Sequence changes in a minibinder against a cupin domain-containing protein

The target was a cupin domain-containing protein from Halobacteriales.

Target sequence: MHTVSLAEQDSRMGPASTVYALTDALGASELALNYYELEPGESTSYGYHAHEDQEEIFYVESGELTFRTPDGEVTVGEHELVRFGPGEFQRSENTGDDTAVVLAMGAPQDPGGTVLRRECEACGGETRHGVELADDADEILARCEECSDITGRYE

Starting binder sequence: GLDLGSLDFRNPRNDDVIEAFLERVRSDPELARELRRFMEERGLDLFDVLQNPQVQDRFEREWAEYVAQ

Backbone model:
Amino acid sequence: MHTVSLAEQDSRMGPASTVYALTDALGASELALNYYELEPGESTSYGYHAHEDQEEIFYVESGELTFRTPDGEVTVGEHELVRFGPGEFQRSENTGDDTAVVLAMGAPQDPGGTVLRRECEACGGETRHGVELADDADEILARCEECSDITGRYE
Amino acid sequence: GLDLGSLDFRNPRNDDVIEAFLERVRSDPELARELRRFMEERGLDLFDVLQNPQVQDRFEREWAEYVAQ
Repeated sequence: MHTVSLAEQDSRMGPASTVYALTDALGASELALNYYELEPGESTSYGYHAHEDQEEIFYVESGELTFRTPDGEVTVGEHELVRFGPGEFQRSENTGDDTAVVLAMGAPQDPGGTVLRRECEACGGETRHGVELADDADEILARCEECSDITGRYE
Repeated sequence: GLDLGSLDFRNPRNDDVIEAFLERVRSDPELARELRRFMEERGLDLFDVLQNPQVQDRFEREWAEYVAQ
């Protein structure tokens, strides 16, 4: 049996102002558990993506979180939950005016690879993308899996 | 093993952390090559390494093993 206090956690690198990784602190072996505090405009992810093996559940403790999905946007408010199965594309955003407090659960713990969907101008539409380190290691690239064009850079 | 330095994913400065990562690997081409090899060998996805806390913890643990060889 393990317990953890949020007050003793250090925030991790990620797309949100606060990201606490609770999985190892709890000694969890079968699922992942993360805590987020999202300021307006922030997200739980850097992009519109799908995890190939992992299901995810998001619980909104306070505030609201809007998910882009292939079927449109879904807003999840206080004390509501949403589930995404393996291969389901989504990207969250705090579209509200207050901090969103969100608990995220995933199983299995490892997402098993992640695919992005991004606009590819050369292909004329949204295509699957991966993220990689450039050959000279001076930037991070988003590469279209259909035509190999670079459609995004972070340096 | 190789002593390629410690990558610290526990600093919550989003853009600053990503920029620090890029600066570190840009300044050391051998580190960049070893990181690429390591990630391929362990099946680690860079997108997840940059944003997923469980993948970050796995990366940190397995990287320590890798550089100790």

All structures and binding outcomes described here were computed rather than measured.

The first mutant of the binder was P12L + F47T. Loop residue Pro12 had touched target Ser11, while Phe47, on helix 3, had nestled among target Tyr46, Gly47, His49, Thr114, Leu116 and Val131. Predicted affinity decreased. Leu12 found no lasting partner, Thr47 reached only Thr114 and Val131, and the binder shifted. Threonine was probably too small to replace the ring.

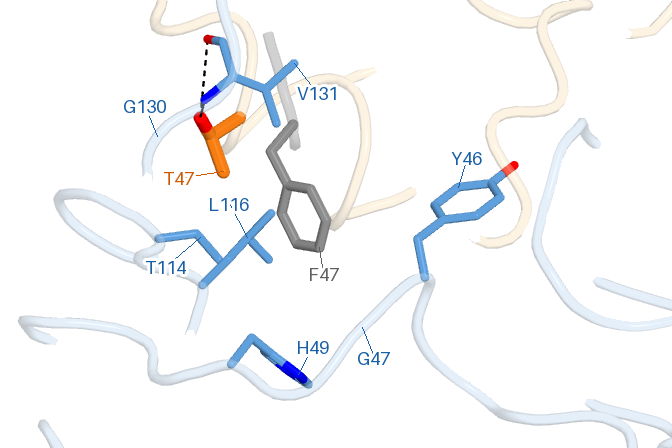
F47T near target Tyr46, His49 and Val131, with the old side chain gray, the new one orange and target residues blue. Here and below, any dashes link polar atoms that lie close in one sampled model; the text counts only contacts that most of the models share.

L50K + Q51W altered helix 3, where Leu50 had rested on target Met13 and Ile140, and Gln51 had hydrogen-bonded to target Ser45 and the Tyr46 backbone. The pair was predicted to weaken binding greatly. No reliable bound arrangement emerged. A charge among nonpolar groups, a bulky ring in a tight space, or both could have been responsible.

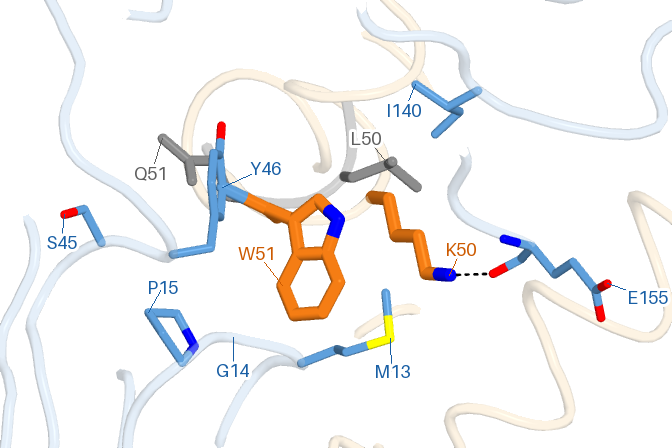
L50K + Q51W near target Met13, Ser45, Tyr46 and Ile140.

D15A + Q51N shortened that same glutamine and replaced a loop aspartate that had grazed target Tyr154. Predicted affinity hardly moved. Asn51 lost the hydrogen bond to target Ser45 but kept the one to Tyr46, suggesting that the former was dispensable.

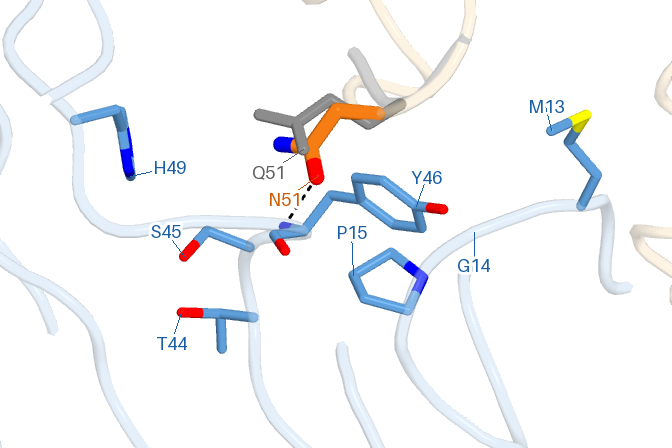
Q51N beside target Ser45 and Tyr46.

R10Y + Q51H again replaced binder Gln51, along with loop residue Arg10, which had lain against the similarly charged target Arg12. The mutant came out level in the prediction. Tyr10 hydrogen-bonded to Arg12, and His51 touched target Pro15, Ser45 and Tyr46 without hydrogen bonds. Relief of repulsion may have offset the lost bonds.

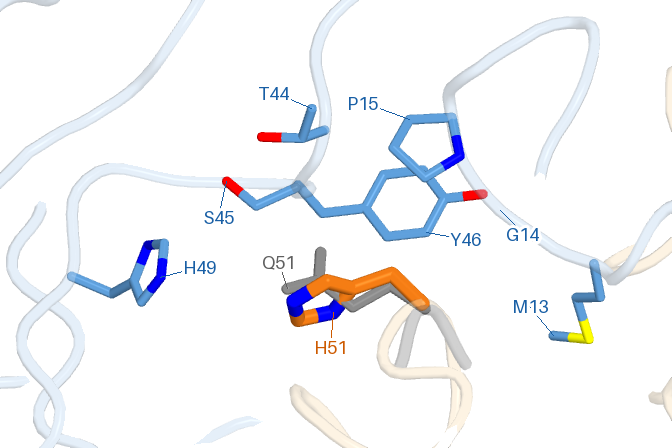
Q51H beside target Pro15, Ser45 and Tyr46.

F47I + Q51L exchanged the binder's ring and amide next to target Tyr46 for aliphatic groups. It came out behind in the prediction. Ile47 touched only target Thr114 and Val131, Leu51 only Tyr46, and the binder moved. As with threonine, a smaller residue at position 47 seemed unable to fill the site, even when nonpolar.

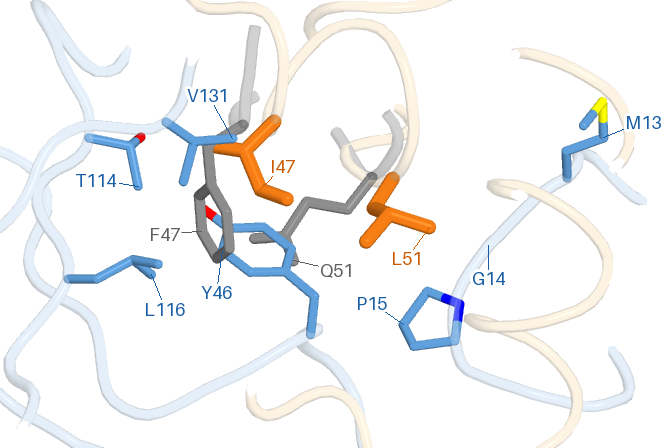
F47I + Q51L near target Tyr46, Thr114 and Val131.

N14D + N52M changed two loop residues: Asn14 had hydrogen-bonded to the backbone of target Gly14, and Asn52 had brushed target Pro111. Predicted binding stayed much the same. Asp14 bonded to target Tyr46 instead, and Met52 lay against target His51 and Pro111, apparently an even trade.

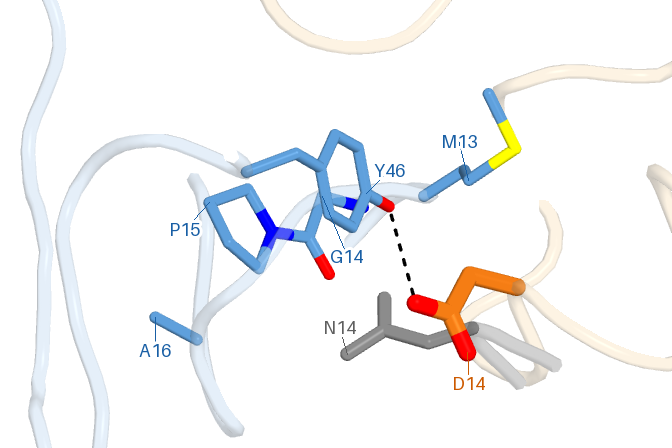
N14D near target Met13, Gly14 and Tyr46.

Next came L22I + V49W. Leu22, on helix 1, had contacted target Glu139, Ile140, Tyr154 and Glu155, while Val49, on helix 3, had scarcely reached target Met13. Predicted affinity was essentially unchanged. Ile22 touched only target Asp138 and Glu139, but Trp49 settled against Met13, perhaps compensating.

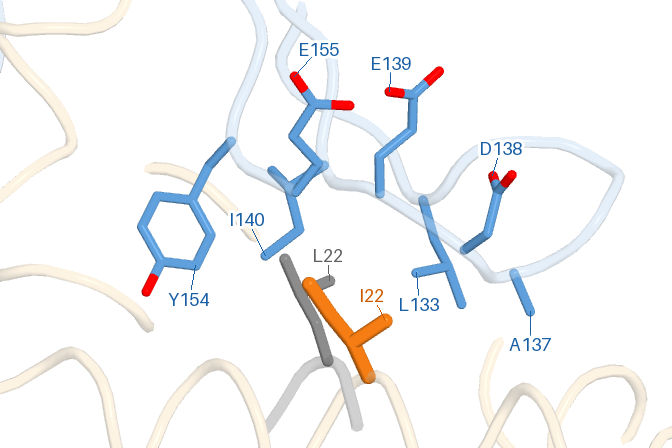
L22I near target Asp138, Glu139 and Ile140.

D8T + N11K lay in the binder's opening loop, where Asp8 had no regular partner and Asn11 had skimmed target Ser11, Arg12 and Met13. Predicted affinity increased, and this mutant replaced the starting design as the parent sequence. Lys11 lay along all three residues, made a backbone-to-backbone hydrogen bond with Ser11, and bonded to the backbones of target Ala16 and Ser17. Thr8 made no steady contact, so lysine's long reach was the likelier cause.

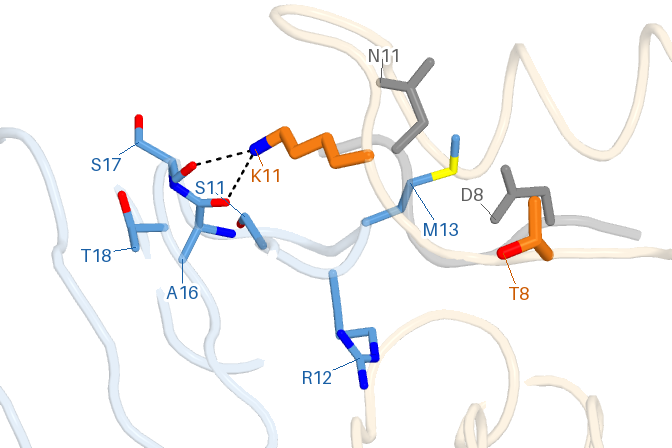
D8T + N11K with target Ser11, Arg12, Met13, Ala16 and Ser17.

L22S + R26K changed helix 1. In the new parent sequence, Leu22 had touched target Asp138, Glu139, Ile140 and Glu155, and Arg26 had hydrogen-bonded to the Asp138 backbone. The changes were predicted to weaken binding. Ser22 held none of those contacts, and Lys26 touched Asp138 without the bond. Either loss could have loosened this edge of the interface.

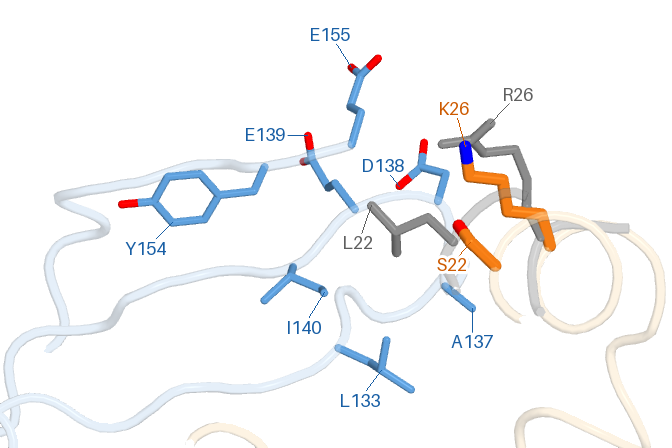
L22S + R26K near target Asp138, Glu139, Ile140 and Glu155.

In R13K + V17S, loop residue Arg13 had lacked a steady partner, and Val17, on helix 1, had touched target Met13 and Tyr46. The prediction showed little difference. Lys13 reached target Thr18, while Ser17 kept only Met13, so gains and losses may have cancelled.

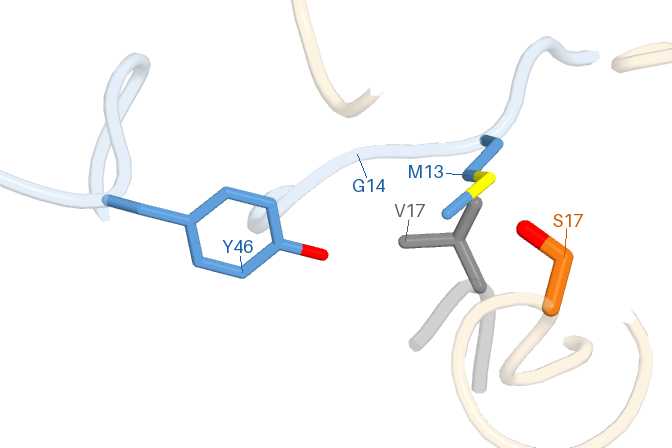
V17S beside target Met13, Gly14 and Tyr46.

R26M + R36F removed two arginines that had hydrogen-bonded to the target backbone, Arg26 at Asp138 and Arg36, from helix 2, at Ala134 and Asp135. Predicted affinity decreased. Both replacements touched target Ile140 and nearby residues, but the bonds were gone. This acidic target loop probably suited positively charged hydrogen-bond donors better than nonpolar groups.

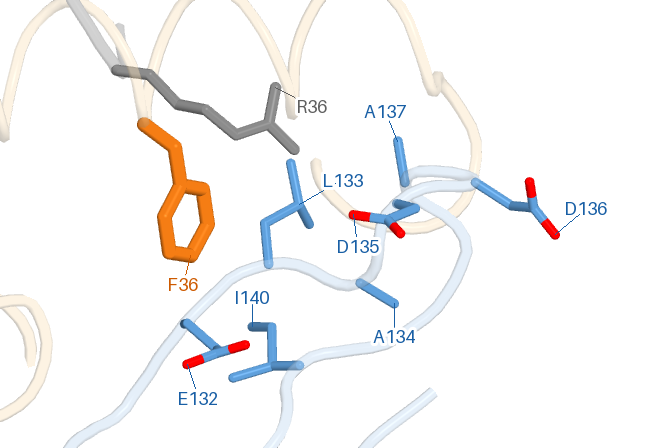
R36F near target Leu133, Ala134, Asp135 and Ile140.

L7F + D28N replaced two binder loop residues with no lasting target contact. It came out ahead in the prediction and became the parent sequence. Neither new residue engaged the target, so direct contacts did not explain the gain, although elsewhere binder Phe21 now met target Leu133 and Ile140.

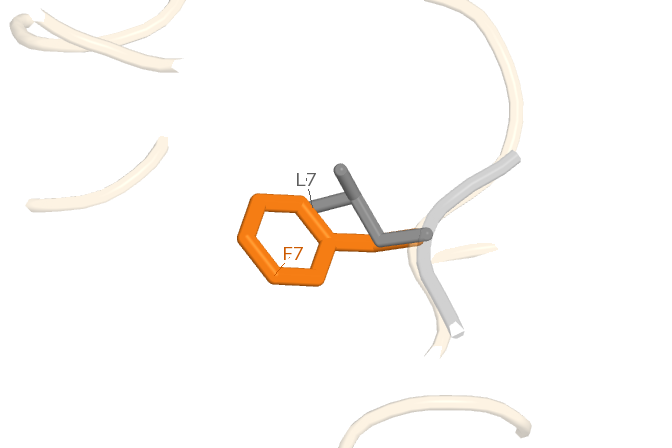
L7F, with no target residue close enough to be drawn.

R13K + A20V changed the binder's unengaged Arg13 and enlarged Ala20, which had touched target Met13 from helix 1. Predicted affinity held steady. Lys13 found no regular partner and Val20 still touched Met13, leaving the interface much as before.

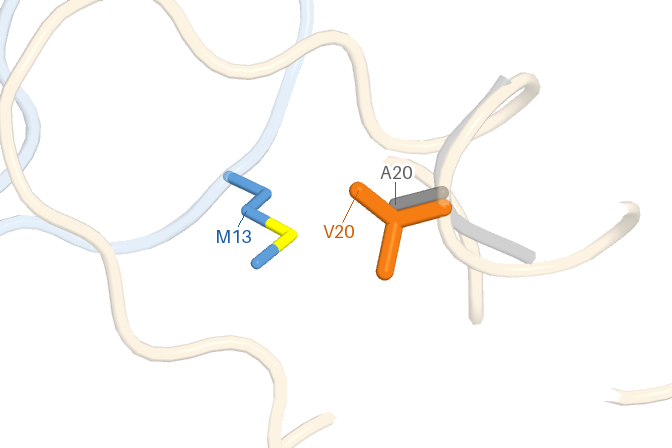
A20V beside target Met13.

In L22M + P53N, Leu22 had lain along target Asp138 to Ile140 and Glu155, and Pro53, on helix 4, against target Val19, Ala21 and Asn34. This mutant fell behind in the prediction. Met22 added target Leu133, and Asn53 hydrogen-bonded to target Arg12 and Asn34. These gains did not account for the result; losing proline's rigidity or adding methionine's flexibility may have outweighed them.

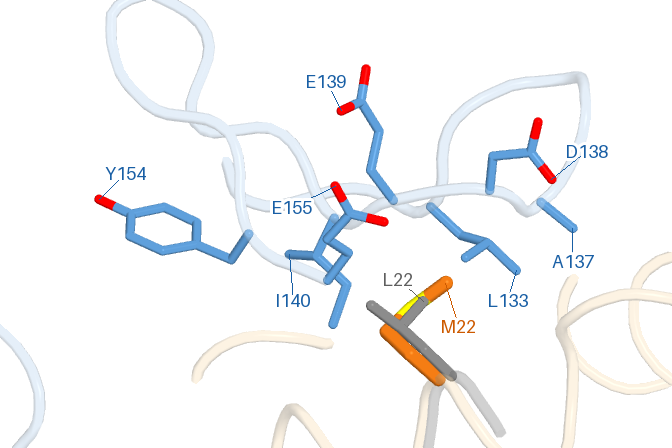
L22M near target Leu133, Asp138 and Ile140.

F9L + Q56S changed two residues hydrogen-bonded to the backbone of target Met13: Phe9 in the opening loop and Gln56 on helix 4. Predicted affinity decreased sharply. Leu9 kept its backbone bond, whereas Ser56 lost its bond and merely grazed target Arg12. Serine was probably too short, though removing the Phe9 ring may also have mattered.

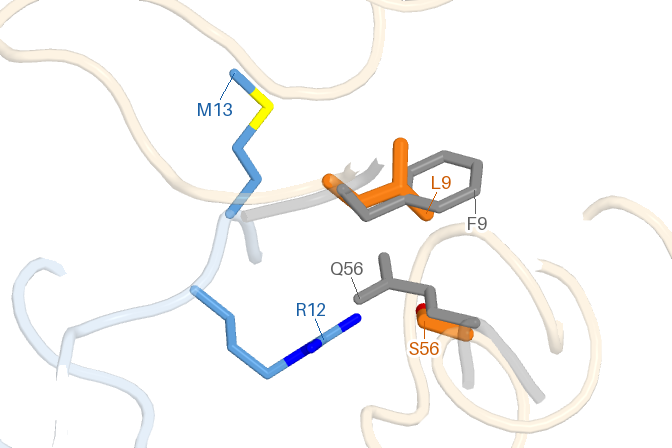
F9L + Q56S near target Arg12 and Met13.

V17S + E19R returned to helix 1, where Val17 had touched target Met13, Gly14 and Tyr46, and Glu19 had no steady partner. The pair was predicted to strengthen binding and was carried forward. Ser17 hydrogen-bonded to the Gly14 backbone, and Arg19 brushed target Glu155. Since V17S had given no gain alongside R13K, the new bond or the charge reversal near an acidic surface may have made the difference.

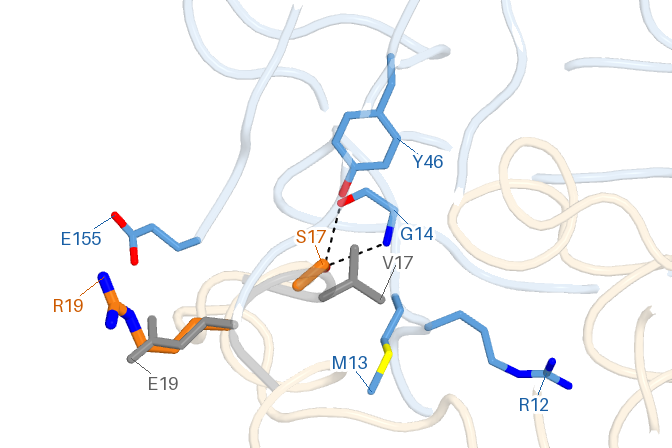
V17S + E19R with target Met13, Gly14 and Glu155.

A20V + L35I followed. Binder Ala20 by now barely reached target Met13, and Leu35, on helix 2, had no lasting target contact. Predicted affinity increased, making this the parent sequence. Val20 restored contact with Met13, while Ile35 stayed off the interface. Valine may have closed a gap that was absent when A20V was tried earlier, but an indirect effect of Ile35 could not be excluded.

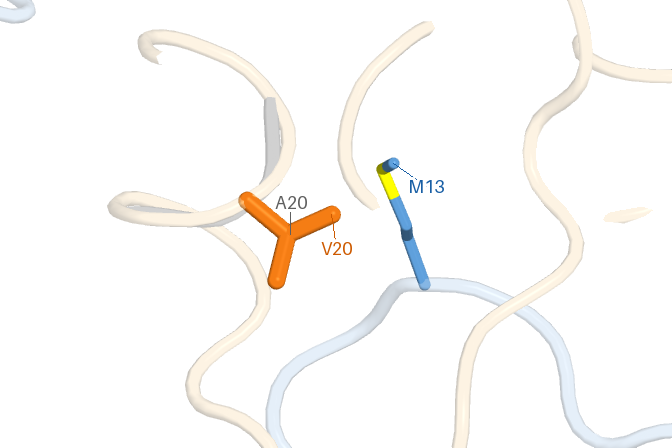
A20V next to target Met13.

K11P + N52Y altered two loops. Lys11 had shared a backbone hydrogen bond with target Ser11 and touched Arg12 and Met13, while Asn52 had grazed target Pro111. The mutant came out far behind in the prediction. Tyr52 hydrogen-bonded to target His49 and His51, but the backbone bonds at binder positions 9 and 11 both vanished. Proline, which lacks an amide hydrogen and constrains the chain, probably disrupted the loop, though tyrosine's bulk may have contributed.

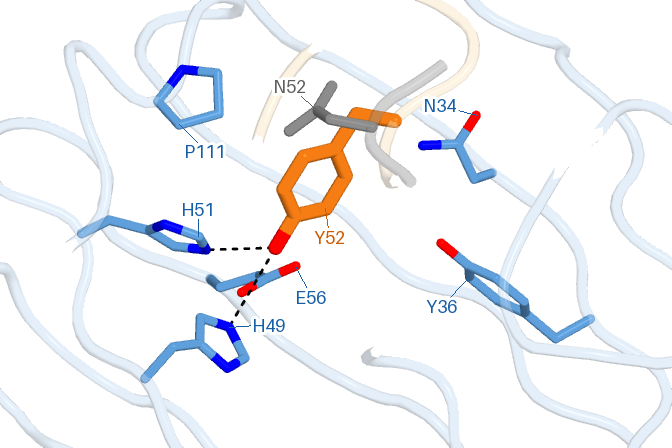
N52Y near target His49, His51 and Pro111.

The best design overall carried L7F + D8T + N11K + V17S + E19R + A20V + D28N + L35I. It came out far ahead of the start in the prediction, with a confidently modelled interface.

Final binder sequence: GLDLGSFTFRKPRNDDSIRVFLERVRSNPELAREIRRFMEERGLDLFDVLQNPQVQDRFEREWAEYVAQ

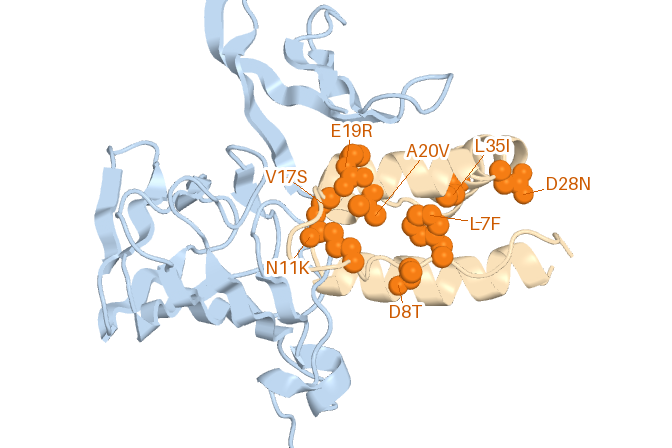
The final complex, with the target pale blue, the binder pale orange and side chains that differ from the start as orange spheres.

Taken together, the predictions favored a binder that hydrogen-bonded to the target backbone from Ser11 to Gly14, using its own backbone at Phe9 and Lys11 along with the polar residues Ser17 and Gln56. They also favored nonpolar cover: binder Val20 and Phe21 on target Met13, a sizeable aliphatic residue at position 22 near target Glu139 and Ile140, and an aromatic ring at position 47 among target Tyr46, His49 and Val131. Arginines at binder positions 26 and 36 appeared to suit the target's acidic loop, and Pro53 the surface at target Ala21 and Asn34. Binder position 51 accepted glutamine, asparagine or histidine.

The predictions disfavored mutants that shrank binder residue 47 or 56, put serine at 22 or proline at 11, replaced Pro53, made the two arginines nonpolar, or combined charge at 50 with bulk at 51. Because every mutant carried two changes, each preference at a single position remained an inference.